Client: The target is a GIY-YIG domain-containing protein: MFYVYVLKCRDDSLYTGYTNDIKKRLKMHNDGKASKYTRSRRPVKLIAQWPFKNKSEAMKHEIKFKALPRKEKIKSIERCF

The starting antibody Fv is: VH: QVQLQESGPGLVKPSETLSLTCTVSGFSIKKSDWHWVRQAPGKGLEWLGVIFLFGNPFYNTPFTSRLTISVDTSKNQFSLKLSSVTAADTAVYYCARQVANRFDHWGQGTLVTVSS VL: EIVLTQSPDFQSVTPKEKVTITCRASQSVLDQLHWYQQKPDQSPKLLIKHPNALNSGIPSRFSGSGSGTDFTLTINSLEAEDAATYYCQQSLESPFTFGQGTKLEIK

The two are predicted to dock like this:
């Protein structure tokens, strides 16, 4: 099982990634061990996720979601702010 | 603003296919994730599955062989088909919108009874 | 799949009393737990998100707390209109799952 996930950072910016272990990955982000982007913007919160049977489908979804304008990303996850 | 409404037959014969439609108004169906949840009489909520904003579905394990969720963007609707129904599938069926991992808008629900 | 167990299943309560409902997860769901209210013959209504943030329009007598595996919904001065069934829902992993429900009735 793979997930595409979205984090809300302390500055209200969004980070999108994929993982096979959400709990481990979120801990890595909040420990400052996952991404330079999120390290300086901790704490981060999980606000959306999509499950996929395989890595290829997760990566396709991640690419499509990252390509959306911020306004469109917010519409799909509205009310988390 | 955003409103969801379930529609479809209230009575379905055993072994046939239960078919429901959720009509969405006030929001584009292409911009969110859309779920089906059911509730048997006197029982709790049971999550059935979802169709995600890019058109891929995901089904709860017990339903993977019987459940199809699809979207019709031209009508701003999404649908549920549950094949080979039995009396155990008698329930109120809800459609719901997901925002940030939670269900912020629900339809009013429609009772579907499986009986001969 | 993550199982959510609520306690109690049912409670008969007097108006103005403080009511506490618990939800225990079979494994940590971090802060990814939400509460819904379902009044008789109505659809569920989102009550609390990310266990302690009230949804828009929800009275301040409702509050949520907890993280990890143990979560609590509190009603700090029950009103008659609060007679309903309450559900917790986890969103950490798919499938999303609900607790079995807690029914509150007014004495």
């Amino acid at each position: 099982m793979f997930y595409v996930y979205v984090l809300k950072c302390r500055d209200d910016s969004l980070y999108t990634g994929y993982t096979n272990d959400i709990k481990k990955r979120l801990k890595m982000h909040n420990d400052g061990k996952a991404s330079k982007y999120t390290r300086s913007r901790r704490p981060v919160k999980l606000i959306a996720q999509w499950p996929f049977k395989n890595k290829s489908e997760a990566m396709k979804h991640e690419i499509k979601f990252k390509a959306l304008p911020r306004k469109e990303k917010i519409k799909s996850i509205e009310r988390c702010f | 603003q955003v409103q969801l409404q379930e529609s479809g037959p209230g009575l379905v014969k055993p072994s046939e296919t239960l078919s429901l439609t959720c009509t969405v108004s006030g929001f584009s169906i292409k911009k969110s994730d859309w779920h089906w949840v059911r509730q048997a009489p006197g029982k709790g909520l049971e999550w059935l599955g979802v169709i995600f904003l890019f058109g891929n579905p995901f089904y709860n394990t017990p339903f993977t062989s019987r459940l199809t969720i699809s979207v019709d963007t031209s009508k701003n609707q999404f649908s549920l088909k549950l094949s080979s129904v039995t009396a155990a599938d008698t329930a109120v069926y809800y459609c719901a919108r997901q925002v940030a991992n939670r269900f912020d808008h629900w339809g009013q629900g429609t009772l579907v009874t499986v009986s001969s | 799949e993550i199982v959510l167990t609520q306690s109690p299943d049912f409670q008969s309560v007097t108006p103005k009393e403080k009511v506490t409902i618990t939800c225990r997860a079979s494994q940590s769901v971090l802060d990814q737990l939400h509460w819904y209210q379902q009044k008789p013959d109505q659809s569920p209504k989102l009550l609390i998100k990310h266990p302690n943030a009230l949804n828009s329009g929800i009275p301040s007598r409702f509050s949520g707390s907890g993280s990890g595996t143990d979560f609590t919904l509190t009603i700090n001065s029950l009103e008659a209109e609060d007679a309903a069934t309450y559900y917790c829902q986890q969103s950490l992993e798919s499938p999303f799952t609900f607790g079995q429900g807690t029914k509150l009735e007014i004495k």

How does it sit?

Consultant: Numbering each chain sequentially, the heavy chain covers target Trp50 and Pro51 and sets its Phe54 against the helix around target Phe65. The light chain hydrogen-bonds to target Tyr3, Lys23, Leu46 and Gln49. All structures and outcomes here are computed, not measured.

Client: Is binding better after heavy-chain K31L, or not?

Consultant: Better, the prediction says. Lys31 forms a salt bridge with target Glu72; leucine instead rests against Glu72 and Lys75, probably suiting their hydrocarbon stems. This candidate becomes the running best.

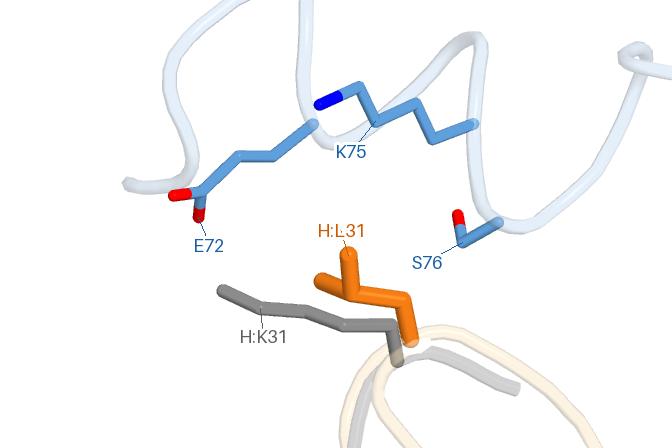
Heavy-chain K31L by target Glu72 and Lys75, with the old side chain gray, the new orange and the target blue. The close-ups each come from a single predicted structure, whose polar contacts are dashed; some don't hold up in repeat predictions, and the text doesn't count them.

Client: Your verdict on heavy-chain F52I, F58I and H105I: tighter, looser or the same?

Consultant: Looser, as modelled. Heavy-chain position 52 keeps target Trp50 but trades Pro51 for Phe52, position 58 still meets Pro51, and 105 has no steady contact either way. Isoleucines may cover this strand less well than flat rings.

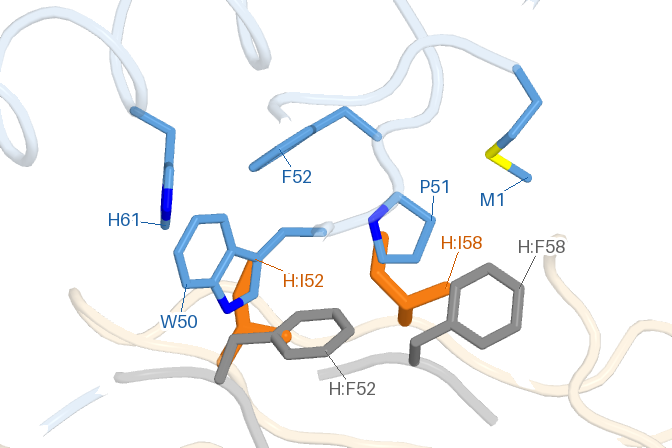
Heavy-chain F52I and F58I by target Trp50, Pro51 and Phe52.

Client: What do heavy-chain A100I and light-chain Q32Y do to binding?

Consultant: They are predicted to impair it. Ile100 reaches target Ile47 and Glu78 but loses alanine's backbone hydrogen bond to Ile77. Tyr32 keeps target Leu46 and adds Leu26. Contacts with target Lys23, Glu72 and Lys75 slip elsewhere, perhaps outweighing the gains.

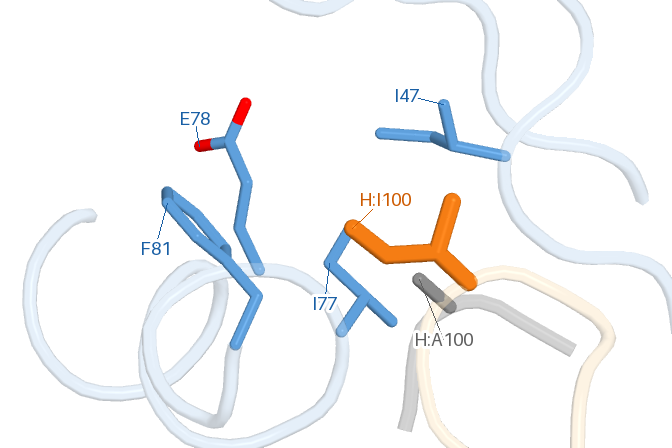
Heavy-chain A100I by target Ile47, Ile77 and Glu78.

Client: Do heavy-chain F27Y and N56L with light-chain L92E improve recognition?

Consultant: No, predicted recognition worsens sharply, and no reliable pose emerges. In the running best, light-chain Leu92 lies against target Lys23 and bonds to Gln49, while heavy-chain Phe27 meets target Lys75 and Asn56 grazes target Phe52. Without new contacts to compare, the cause stays open.

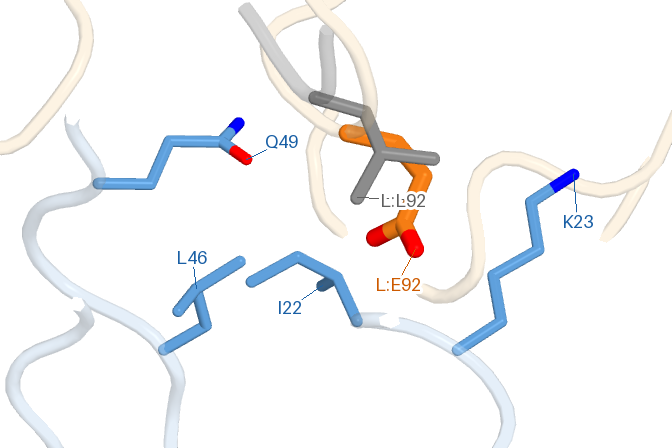
Light-chain L92E by target Ile22, Lys23 and Gln49.

Client: Is binding better after heavy-chain L31I and F54Y with light-chain S91F?

Consultant: No, it's computed to be far worse. Tyr54 bonds to the backbone of target Lys64 but leaves Phe65 and Leu68, and Ile31 loses target Glu72. Phe91 retains serine's backbone bond to target Gln49. Lost nonpolar packing may contribute.

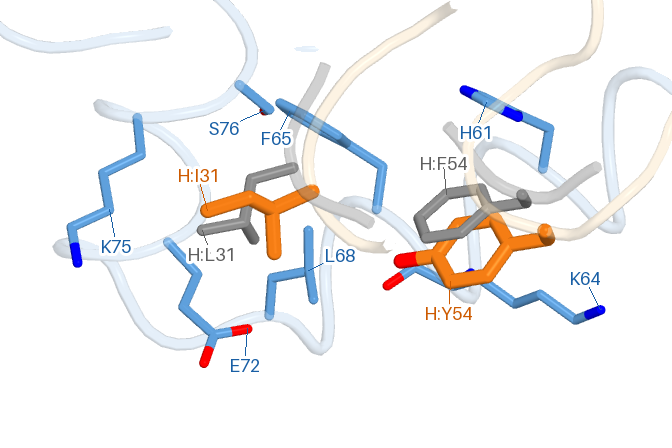
Heavy-chain F54Y and L31I by target Lys64, Phe65, Leu68 and Glu72.

Client: Tighter, looser or the same with heavy-chain F54Y and N56G plus light-chain S94W?

Consultant: Looser, by prediction. Trp94 adds a hydrogen bond to target Gln49, but Tyr54 loses target Lys64, Gly56 gives up a faint contact, and heavy-chain Leu31 leaves target Glu72 and Lys75. Both Tyr54 candidates cover less of the helix, hinting that the hydroxyl fits poorly, though neither isolates it.

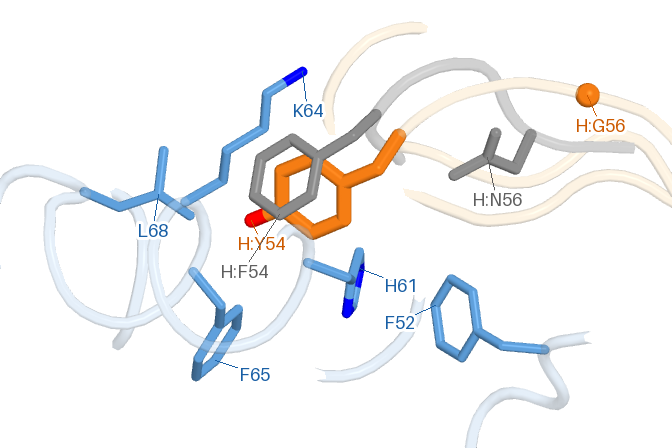
Heavy-chain F54Y and N56G by target Phe52, His61, Lys64 and Phe65.

Client: Explain what heavy-chain N101Y does.

Consultant: It impairs modelled binding. Asn101 hydrogen-bonds to target Gln49; tyrosine spreads from Leu46 to Gln49 and bonds to that strand's backbone. Those gains don't explain the result. Light-chain Gln32 stops packing against target Leu46, so the ring may crowd its neighbors.

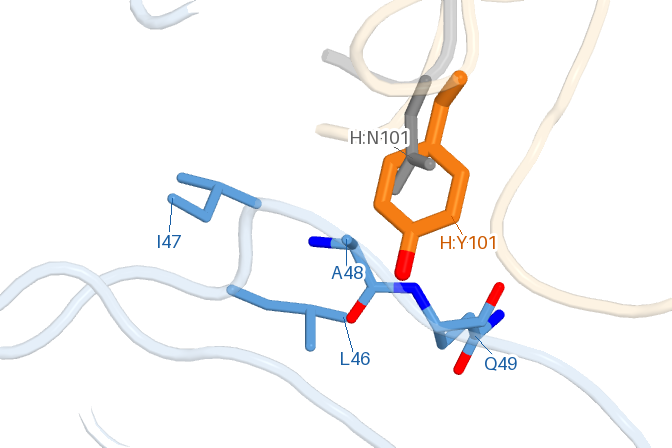
Heavy-chain N101Y along target Leu46 to Gln49.

Client: Do heavy-chain D33V and N101L with light-chain Q32F improve recognition?

Consultant: No, it's expected to worsen. Leu101 trades the bond to target Gln49 for packing along Leu46, Ile47 and Ala48. Val33 touches target Trp50 and Phe32 touches target Leu46, but neither side chain can make its predecessor's hydrogen bond, a plausible cost.

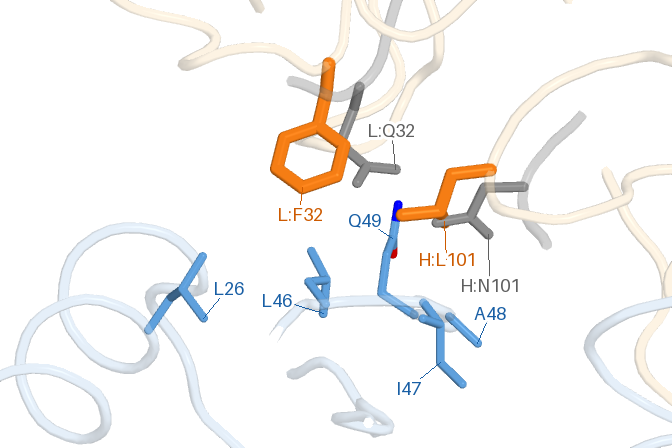
Heavy-chain N101L and light-chain Q32F by target Leu46, Ile47 and Ala48.

Client: Is binding better after heavy-chain N101L with light-chain Q32Y?

Consultant: Better, yes, in the prediction. Leu101 again leaves target Gln49 for the nonpolar stretch from Leu46 to Ala48, while Tyr32 preserves glutamine's bond to the Leu46 backbone. Compared with the previous candidate, this suggests that heavy-chain Asp33, the tyrosine hydroxyl or both matter. Both changes join the running best.

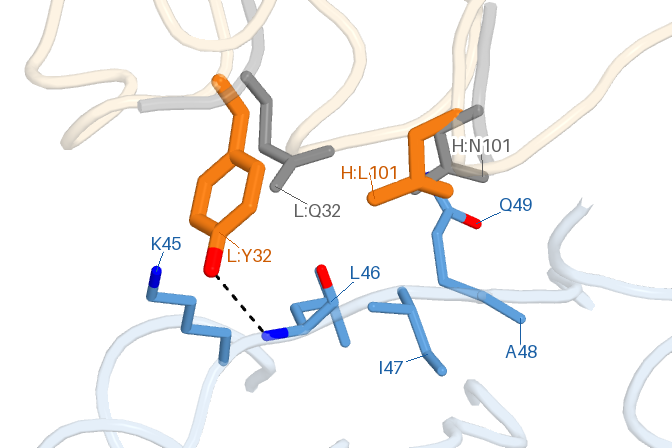
Heavy-chain N101L and light-chain Q32Y along target Lys45 to Gln49.

Client: What's the verdict on adding heavy-chain A100I alone?

Consultant: About the same predicted binding. Alanine only brushes target Ile47 and Ile77; isoleucine packs against both and Glu78, with a backbone bond to Ile77. The extra contact brings no clear benefit, so the running best stands.

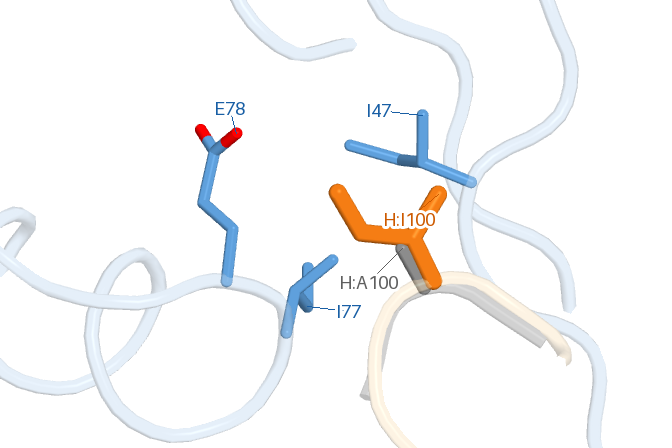
Heavy-chain A100I by target Ile47, Ile77 and Glu78.

Client: What do heavy-chain K30R, F52Q and A100I do together?

Consultant: They enhance computed binding. Lys30 has no steady partner, whereas Arg30 forms a salt bridge with target Glu72. Gln52 gives up ring packing against target Pro51 and Phe52, keeps Trp50 and bonds to the Pro51 backbone. Ile100 sits as before. Since it is neutral alone, the new polar contacts probably contribute. All three carry forward.

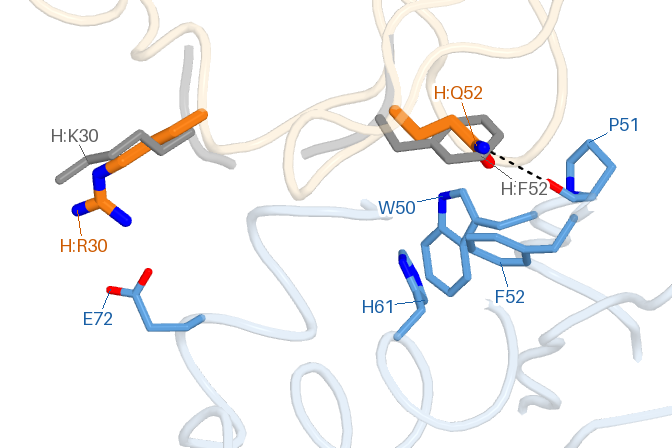
Heavy-chain F52Q and K30R by target Trp50, Pro51 and Glu72.

Client: Does heavy-chain N56S improve recognition?

Consultant: No, predicted recognition is essentially unaffected. Asparagine rests on target Phe52 and the shorter serine hardly reaches it, so that contact seems minor. Asn56 stays.

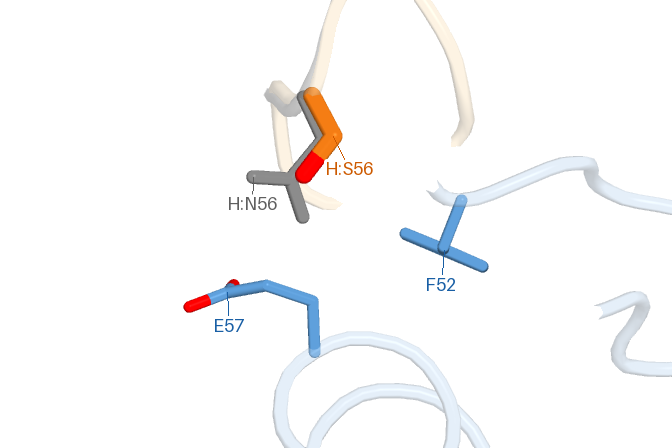
Heavy-chain N56S by target Phe52 and Glu57.

Client: Is binding better after heavy-chain L53Q, or not?

Consultant: Not better; it's modelled as worse. Leucine nestles among target Trp50, Phe65 and Ser76, while glutamine offers only a backbone hydrogen bond to target His61. This largely aromatic patch appears to prefer a nonpolar partner.

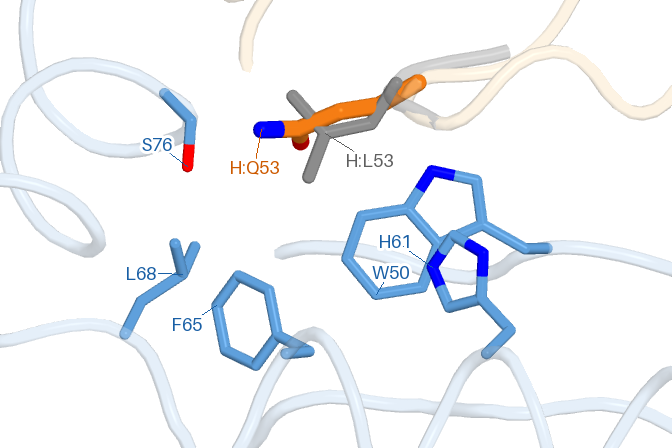
Heavy-chain L53Q by target Trp50, His61, Phe65 and Ser76.

Client: Tighter, looser or the same with light-chain D31E?

Consultant: About the same, as computed. Aspartate has no steady contact, and the longer glutamate reaches target Lys45. That salt bridge may scarcely repay the cost of shedding water, and the change isn't kept.

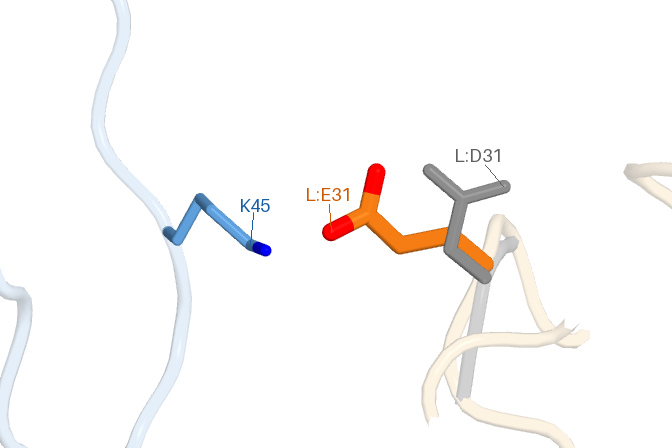
Light-chain D31E by target Lys45.

Client: Explain what light-chain P51A does.

Consultant: It leaves predicted binding about unchanged. Neither residue steadily touches the target, and proline stays.

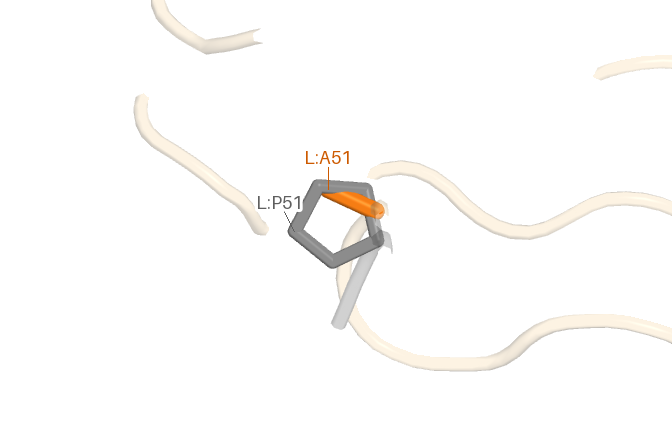
Light-chain P51A, with no target residue near enough to draw.

Client: Do heavy-chain R102Y and F103L with light-chain E93L improve recognition?

Consultant: No, modelled recognition is much the same. Leu93 turns a glancing contact with target Tyr3 into packing, Tyr102 newly grazes target Cys80, and position 103 remains unengaged. Heavy-chain Asp33 loses packing against target Trp50, and light-chain Leu92 its bond to target Gln49, possibly cancelling any gain. None is kept.

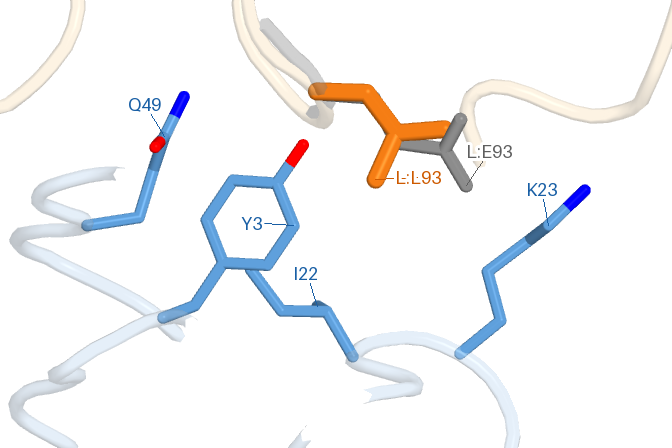
Light-chain E93L by target Tyr3, Lys23 and Gln49.

Client: Is binding better after heavy-chain S28P with light-chain D31E?

Consultant: Not better; roughly unchanged in the prediction. Position 28 has no steady contact before or after, and Glu31 only skims target Lys45 this time, suggesting an unreliable salt bridge.

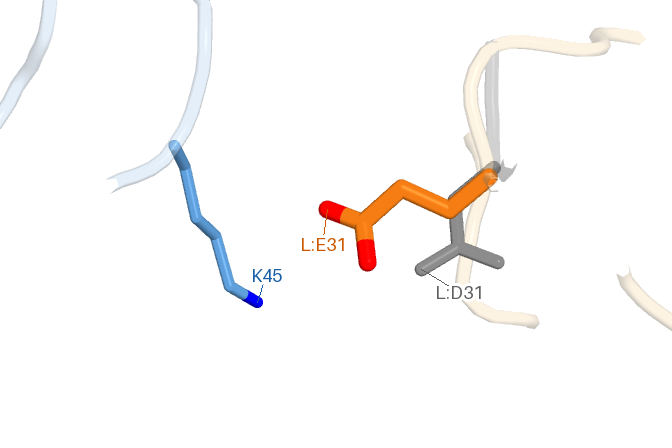
Light-chain D31E by target Lys45.

Client: Which design is best overall?

Consultant: The one with heavy-chain K30R, K31L, F52Q, A100I and N101L plus light-chain Q32Y. It is predicted to bind far better than the start, with a confidently modelled interface: VH: QVQLQESGPGLVKPSETLSLTCTVSGFSIRLSDWHWVRQAPGKGLEWLGVIQLFGNPFYNTPFTSRLTISVDTSKNQFSLKLSSVTAADTAVYYCARQVILRFDHWGQGTLVTVSS VL: EIVLTQSPDFQSVTPKEKVTITCRASQSVLDYLHWYQQKPDQSPKLLIKHPNALNSGIPSRFSGSGSGTDFTLTINSLEAEDAATYYCQQSLESPFTFGQGTKLEIK

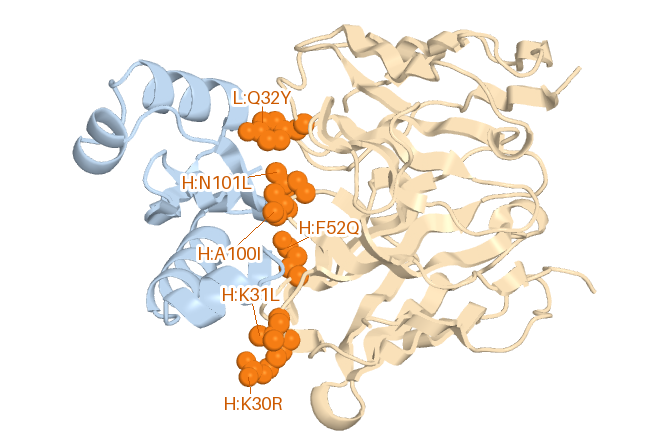
The final complex, with the target pale blue, the binder pale orange and changed side chains as orange spheres.

Client: So what does this target want?

Consultant: The predictions favor nonpolar side chains on two patches: heavy-chain Leu53 and Phe54 around target Phe65, and heavy-chain Leu101 along target Leu46 to Ala48, accompanied by light-chain Tyr32. They also prefer leucine to lysine at heavy-chain 31, although it has no steady contact in the final model.

Around that packing, they favor designs with polar partners: heavy-chain Arg30 for target Glu72, heavy-chain Asp33 for target Trp50, and heavy-chain Gln52 and light-chain Tyr32 for the target's backbone. Light-chain Leu92 holds on to target Ile22, Lys23 and Gln49.

They argue against glutamine at heavy-chain 53 and tyrosine at heavy-chain 101. On grouped changes alone, they also caution against tyrosine at heavy-chain 54, glutamate at light-chain 92 and stripping out hydrogen-bonding groups. Extra contacts at the rim bring little predicted gain.